# Side-chain replacements in a minibinder against FlbT

Our target is the flagellar biosynthesis repressor FlbT from Oceanibaculum.

Target sequence: MTDEFKTVPLRPGQKLVVNGVVVRMGPDGQSLELDLKTPVLTEDELMNEDEATTPAKRIYFLLLVMYLDASSFDATYLPFMDRMIELLQATTIKEVRENLRIIMQCVDSGRLHEALQACRALVLFEKEVLSLAESSSGAARAG

Starting binder sequence: SREEAEEAIDIVMRAFAPFLDEEEARALRAYLREEGFRPGLDPETAERLRRRFMALLREKAEARR

The two are predicted to dock like this:
């Protein structure tokens, strides 16, 4: 995250060029409109590589790379599929399989931002499952 | 279960669809069934099968270029 920002006032519907990309203030003055080909993420959608420490997070990070850098798709698709198959084989949870199916459908149709959103749901589900497993492990030790 | 195995196979087949014709896809599906591909395989068997799948995918992706 950068420490310095520049303020550019915009009126509703006004366009500006940011580093070669055209951006438009929405008609309500509360949103930005971008060309459909321009990848964009909010801060809460980002993930650092060192955070990708679980099966679902590794898939998410690879999807981030493919989405943010279209030229990396061919080099990243095989590692992405490797991680997808790895999780598919390891899981016994139907919801995880359904999420993997949705992710694959989105990637196959070129809808990479939707694939990220589906994978984010998988990351959140994985976190919930791990929390429950820790509770069960404590109970198993007591038994 | 058989149902869970078929669901997992369907997902893998979707990943290969861009690279295989119908005859090849049919052959791969039959292979996955014969090898017992399913969720919850022991780690050693799962890794061996995954390596074979990725080698095939890489080969087909390269042939398409």

All the structures and binding outcomes that follow are computed predictions, not measurements.

## Trial 1: G40E

We begin with G40E, in a loop of the binder, and it ranks lower than the starting design. The backbone of G40 hydrogen-bonds to the backbone of target Q89, whereas the glutamate variant cannot be placed reliably on the target. Glycine allows turns that other residues find difficult, and this loop may need that freedom. The starting design remains our parent sequence.

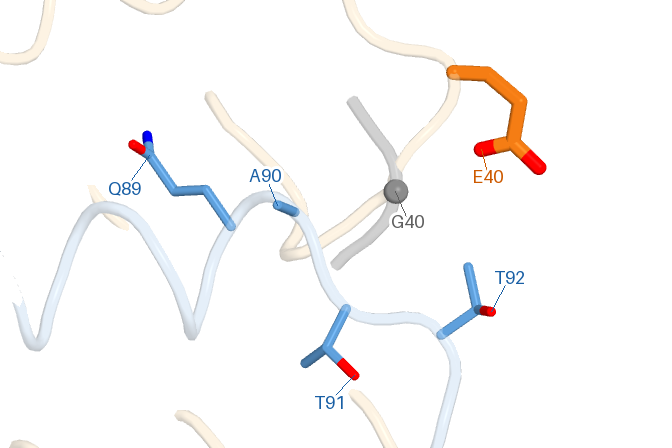
G40E laid onto the parent's pose near target Q89, A90, T91 and T92, with the old side chain gray, the new one orange and target residues blue. These views use one predicted model apiece and draw its polar contacts as dashes; the text counts only contacts that most of the models share.

## Trial 2: R58F

Next comes R58F, in the binder's third helix, and the result is a predicted loss. R58 rests against target L78. You might expect phenylalanine to suit a leucine neighbor, but the predicted complex becomes uncertain. Perhaps this spot favors arginine's combination of a flexible carbon stem and a water-friendly tip. We keep R58.

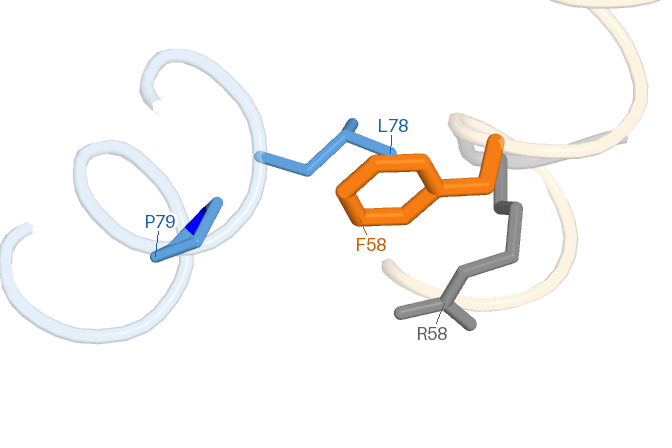
R58F laid onto the parent's pose, beside target L78 and P79.

## Trial 3: M54K

One turn back along that helix, M54K is inferior by the score. Methionine lies against target L78, M81 and D82. Lysine could in principle pair with the aspartate, yet no dependable binding arrangement emerges. The likely cost is putting a charge beside the nonpolar L78 and M81, and M54 stays.

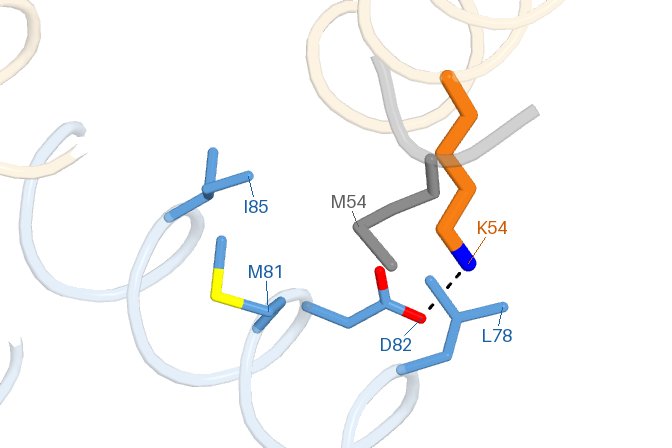
M54K among target L78, M81, D82 and I85.

## Trial 4: A15Q

Now to the binder's first helix, where the A15Q variant is predicted to bind more weakly. A15 sits against target M81 while its backbone hydrogen-bonds to target Y77. With glutamine, the binder's placement is in doubt. So close an approach probably leaves little room for a longer, polar side chain, and we retain alanine.

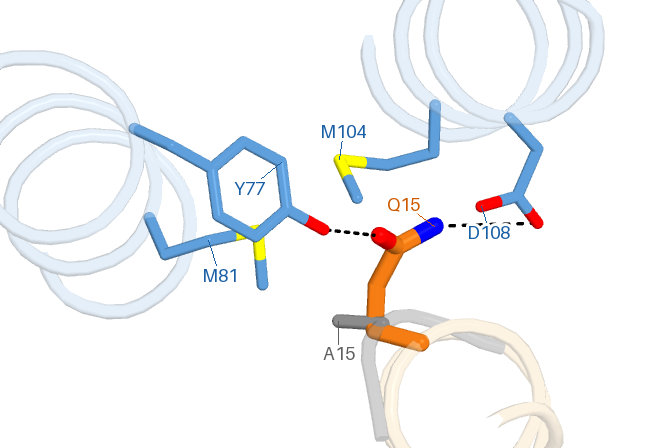
A15Q with target Y77, M81, M104 and D108.

## Trial 5: L41M

Back in the loop, L41M brings a large predicted gain. Leucine only grazes target Q89. Methionine settles against it, and their backbones form a hydrogen bond. Elsewhere, binder G40 gains a backbone hydrogen bond to target T91, and binder R14 comes to lie against target D108.

Notice that a side-chain replacement has changed what the backbone does. A reasonable inference is that unbranched methionine lets the loop seat more closely. This variant becomes the parent sequence.

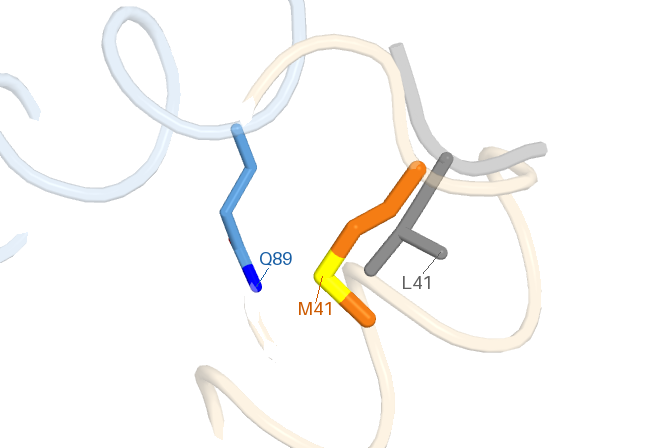
L41M beside target Q89.

## Trial 6: R14N

R14N, in the first helix, ranks lower than this new parent sequence. Arginine stretches across target M104, Q105 and D108, forming a salt bridge with the aspartate. Asparagine hardly reaches any of them. A short, polar side chain seems to give up the charge pair without covering that surface in return, so we leave this replacement behind.

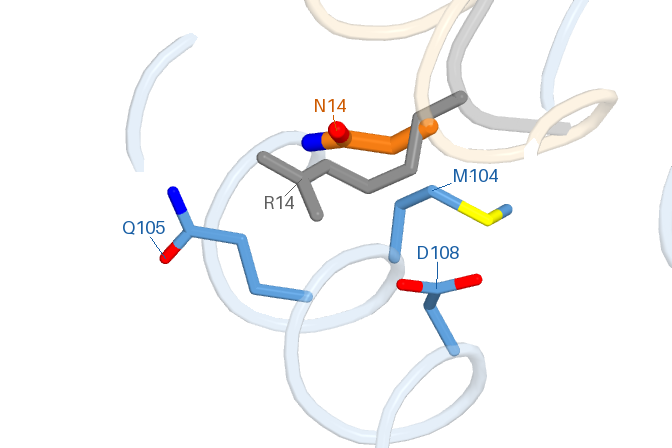
R14N facing target M104, Q105 and D108.

## Trial 7: A8F

Earlier in the same helix, A8F gives a predicted loss. Alanine touches target L88, and phenylalanine reaches both L88 and Q89. But look at the rest of the interface. Binder E7 loses its salt bridge to target R97, while binder R14 and F37 lose their packing against target Q105 and I85, respectively. The ring may be wedging the surfaces apart. A8 stays.

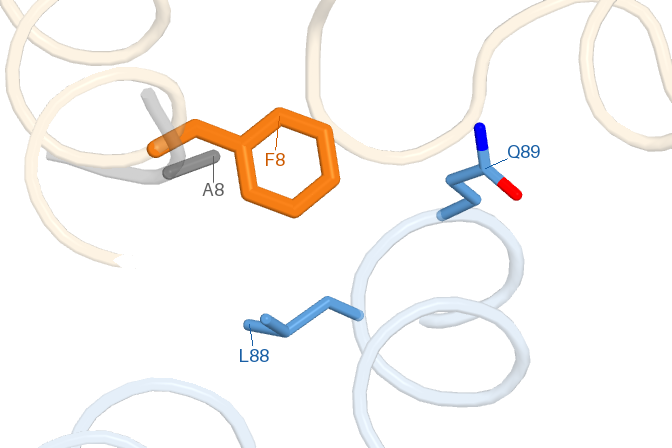
A8F next to target L88 and Q89.

## Trial 8: R14I

We return to binder position 14 with R14I, which is superior by the score. Isoleucine keeps the contacts with target M104, Q105 and D108, although the salt bridge is gone, and binder I11 gains contact with target R97.

Compare that with asparagine, which also removes the charge. Together they suggest that nonpolar coverage around target M104 matters more than pairing with D108. R14I joins L41M in the parent sequence.

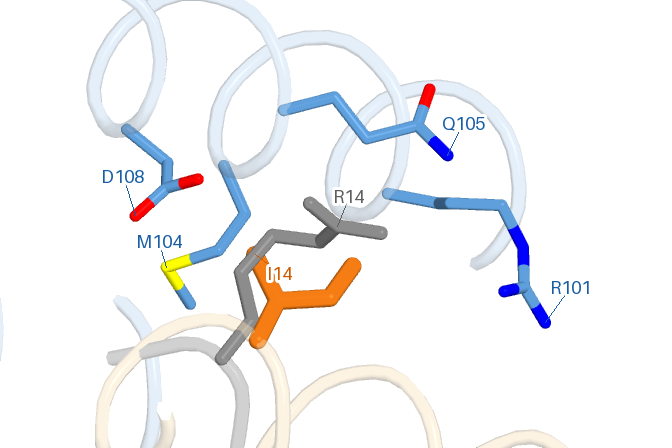
R14I with target R101, M104, Q105 and D108.

## Trial 9: R38F

The loop replacement R38F ranks far lower. Arginine and phenylalanine both make only glancing contact with target Q89, so the contacts do not explain this result. An effect on the loop's own shape, or on the binder's charge, is possible. The parent sequence is unchanged.

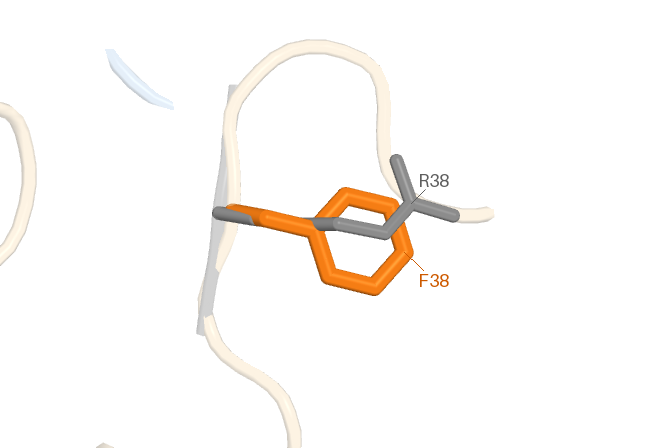
R38F, with no target residue near enough to be drawn.

## Trial 10: I11E

With I11E in its first helix, the binder is predicted to bind far more weakly. I11 nestles among target L88, R97, R101 and M104, and the glutamate variant has no trustworthy position on the target. Those arginines might seem to invite an acid. However, their stems are hydrocarbon, and with the leucine and methionine they probably form a greasy pocket where burying a charge is costly. We keep I11.

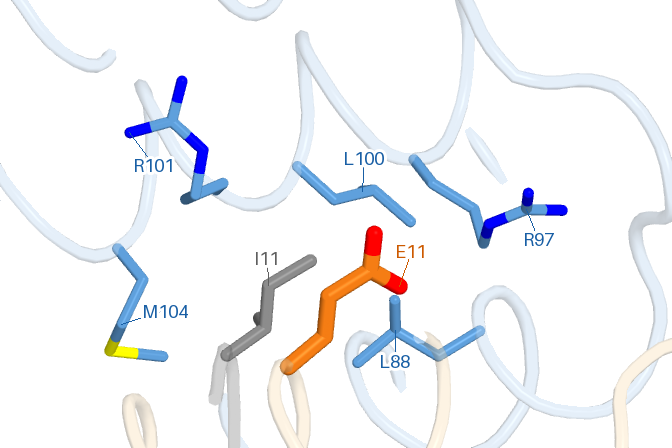
I11E among target L88, R97, L100, R101 and M104.

## Trial 11: P39I

A large predicted loss follows from P39I, in the loop. Proline leans on target R97, and once it is replaced the prediction no longer settles on a clear complex. Both side chains are nonpolar, but proline's ring also restrains the backbone, which may hold the loop in a shape that fits. P39 remains.

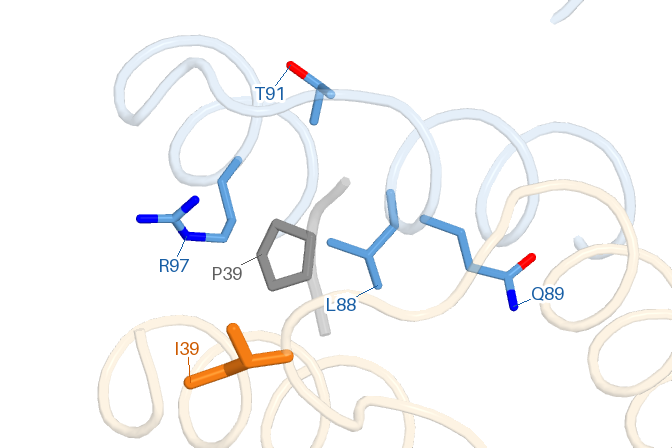
P39I laid onto the parent's pose, near target L88, Q89, T91 and R97.

## Trial 12: G40Y

Next door, G40Y is far inferior by the score. In the parent sequence, glycine makes backbone hydrogen bonds to target Q89 and T91. Tyrosine keeps the bond to Q89 and adds contact with target T92, but loses the bond to T91. Taken with the glutamate result, this suggests that a side chain here disturbs the loop's fit, even when it finds something to touch. Glycine stays.

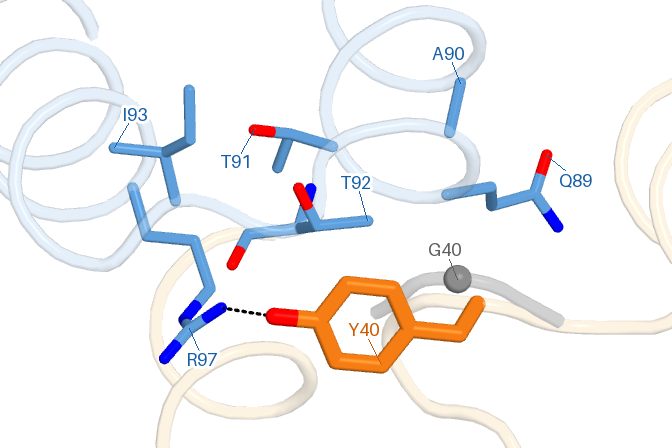
G40Y alongside target Q89, T91, T92 and their neighbors.

## Trial 13: I11F

What about I11F, back in the first helix? It ranks far lower. The ring keeps target L88, R101 and M104 and reaches M84 and L100, but gives up R97. Meanwhile, binder E7 loses its salt bridge to target R97, and binder I14 loses contact with target Q105. Being hydrophobic is apparently not enough, since the extra bulk may shift the helix. We stay with isoleucine.

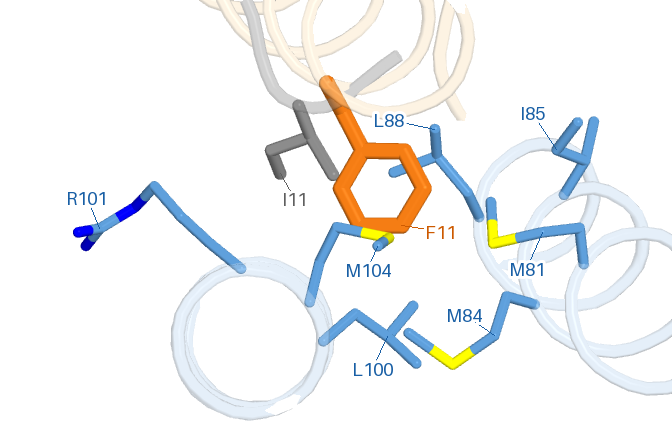
I11F surrounded by target residues including M84, L88, L100, R101 and M104.

## Trial 14: P39T

In the loop again, P39T produces a predicted loss. Threonine preserves proline's contact with target R97 and also meets target L88 and T91. So touching more of the target does not guarantee a higher rank. As with isoleucine here, the missing ingredient may be proline's restraint on the backbone, and the parent sequence stands.

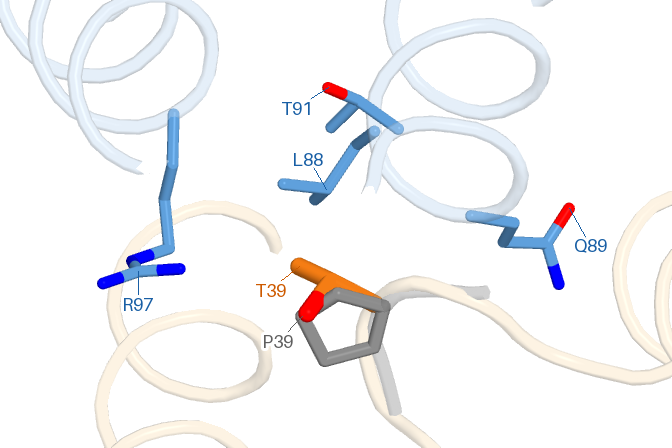
P39T with target L88, Q89, T91 and R97.

## Trial 15: R38N

One residue earlier, R38N is far inferior by the score. Asparagine, like arginine, merely brushes target Q89, but the backbone hydrogen bond between binder G40 and target T91 disappears. An aromatic and a small polar replacement have now both fared badly. Arginine may support the loop indirectly, though its contacts do not tell us how, and we keep it.

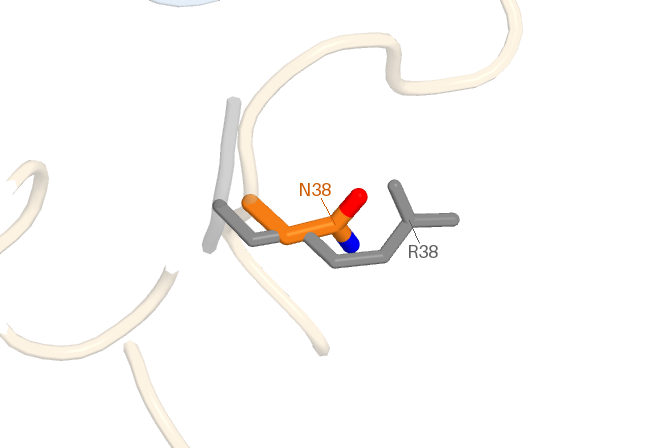
R38N, with no target residue close enough to appear.

## Trial 16: L57A

Moving to the third helix, the L57A variant is predicted to bind more tightly. Leucine contacts target L78 and M81, while alanine retains only M81. Now watch the binder's first helix. F16 gains contact with target M81, and F19 with target Y77 and L78, although I14 loses target Q105. Trimming the leucine plausibly makes room for these rings to approach the target. We carry L57A into the parent sequence.

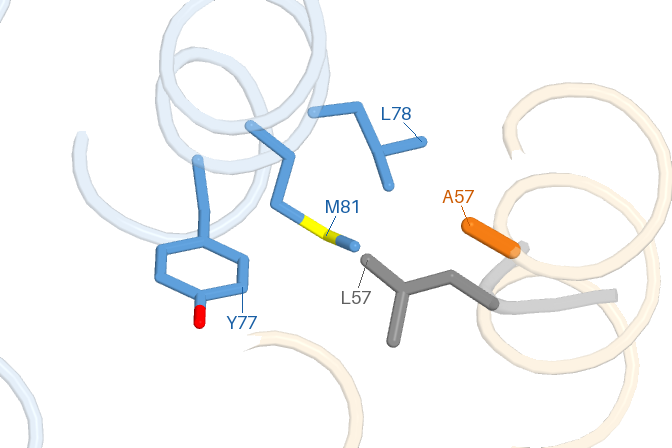
L57A near target Y77, L78 and M81.

## Trial 17: A17K

A17K, in the first helix, ranks about level with the parent sequence. Alanine scarcely reaches target D108, and lysine forms a salt bridge with it. Such a pair competes with water and restricts a flexible side chain, which may cancel the attraction. The replacement is not carried forward.

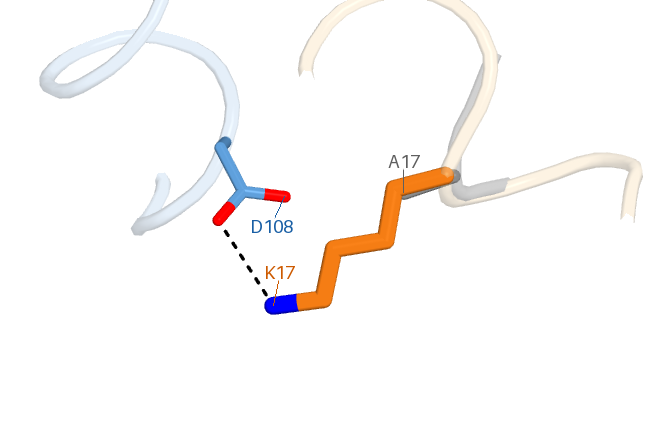
A17K beside target D108.

## The resulting design

The best design overall combines R14I, L41M and L57A. It ranks far higher than the start, and its interface is predicted with confidence.

Final binder sequence: SREEAEEAIDIVMIAFAPFLDEEEARALRAYLREEGFRPGMDPETAERLRRRFMALAREKAEARR

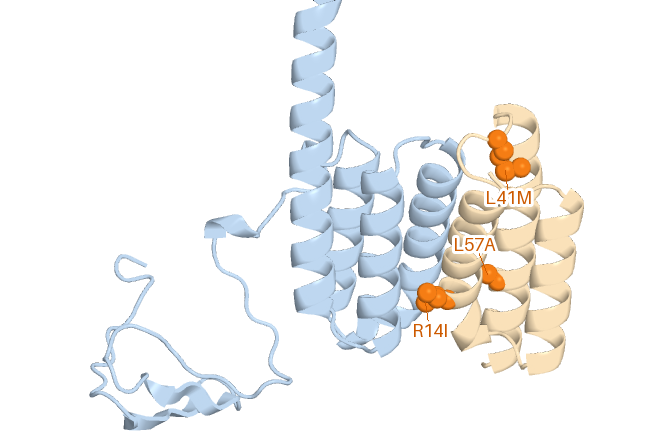
The whole final complex, with the target pale blue, the binder pale orange and the side chains changed by R14I, L41M and L57A as orange spheres.

## What FlbT wants from a binder

So what should you take away? Along the binder's first helix, the predictions favor nonpolar side chains of carefully matched size: isoleucine at 11 among target L88, R101 and M104, isoleucine at 14 against target M104 and D108, and alanine at 8 and 15. Binder E4 and E7 supply salt bridges to target R97, though no trial replaces them.

In the loop, the predictions favor R38, P39, G40 and M41, with the backbone hydrogen-bonded to target Q89 and T91. In the third helix, they favor methionine at 54, arginine at 58 and a small residue at 57, which appears to let binder F16 and F19 reach the target patch of Y77, L78 and M81. Binder F37, R50 and F53, also untested, cover target I85, with R50 pairing with target D82 and E86.

The predictions argue against glutamate at binder position 11, lysine at 54, aromatic bulk at 8, 11 or 58, polar amides at 14 or 15, and disturbing positions 38 through 40. Above all, they favor a close fit across the whole interface over an extra contact at any one spot.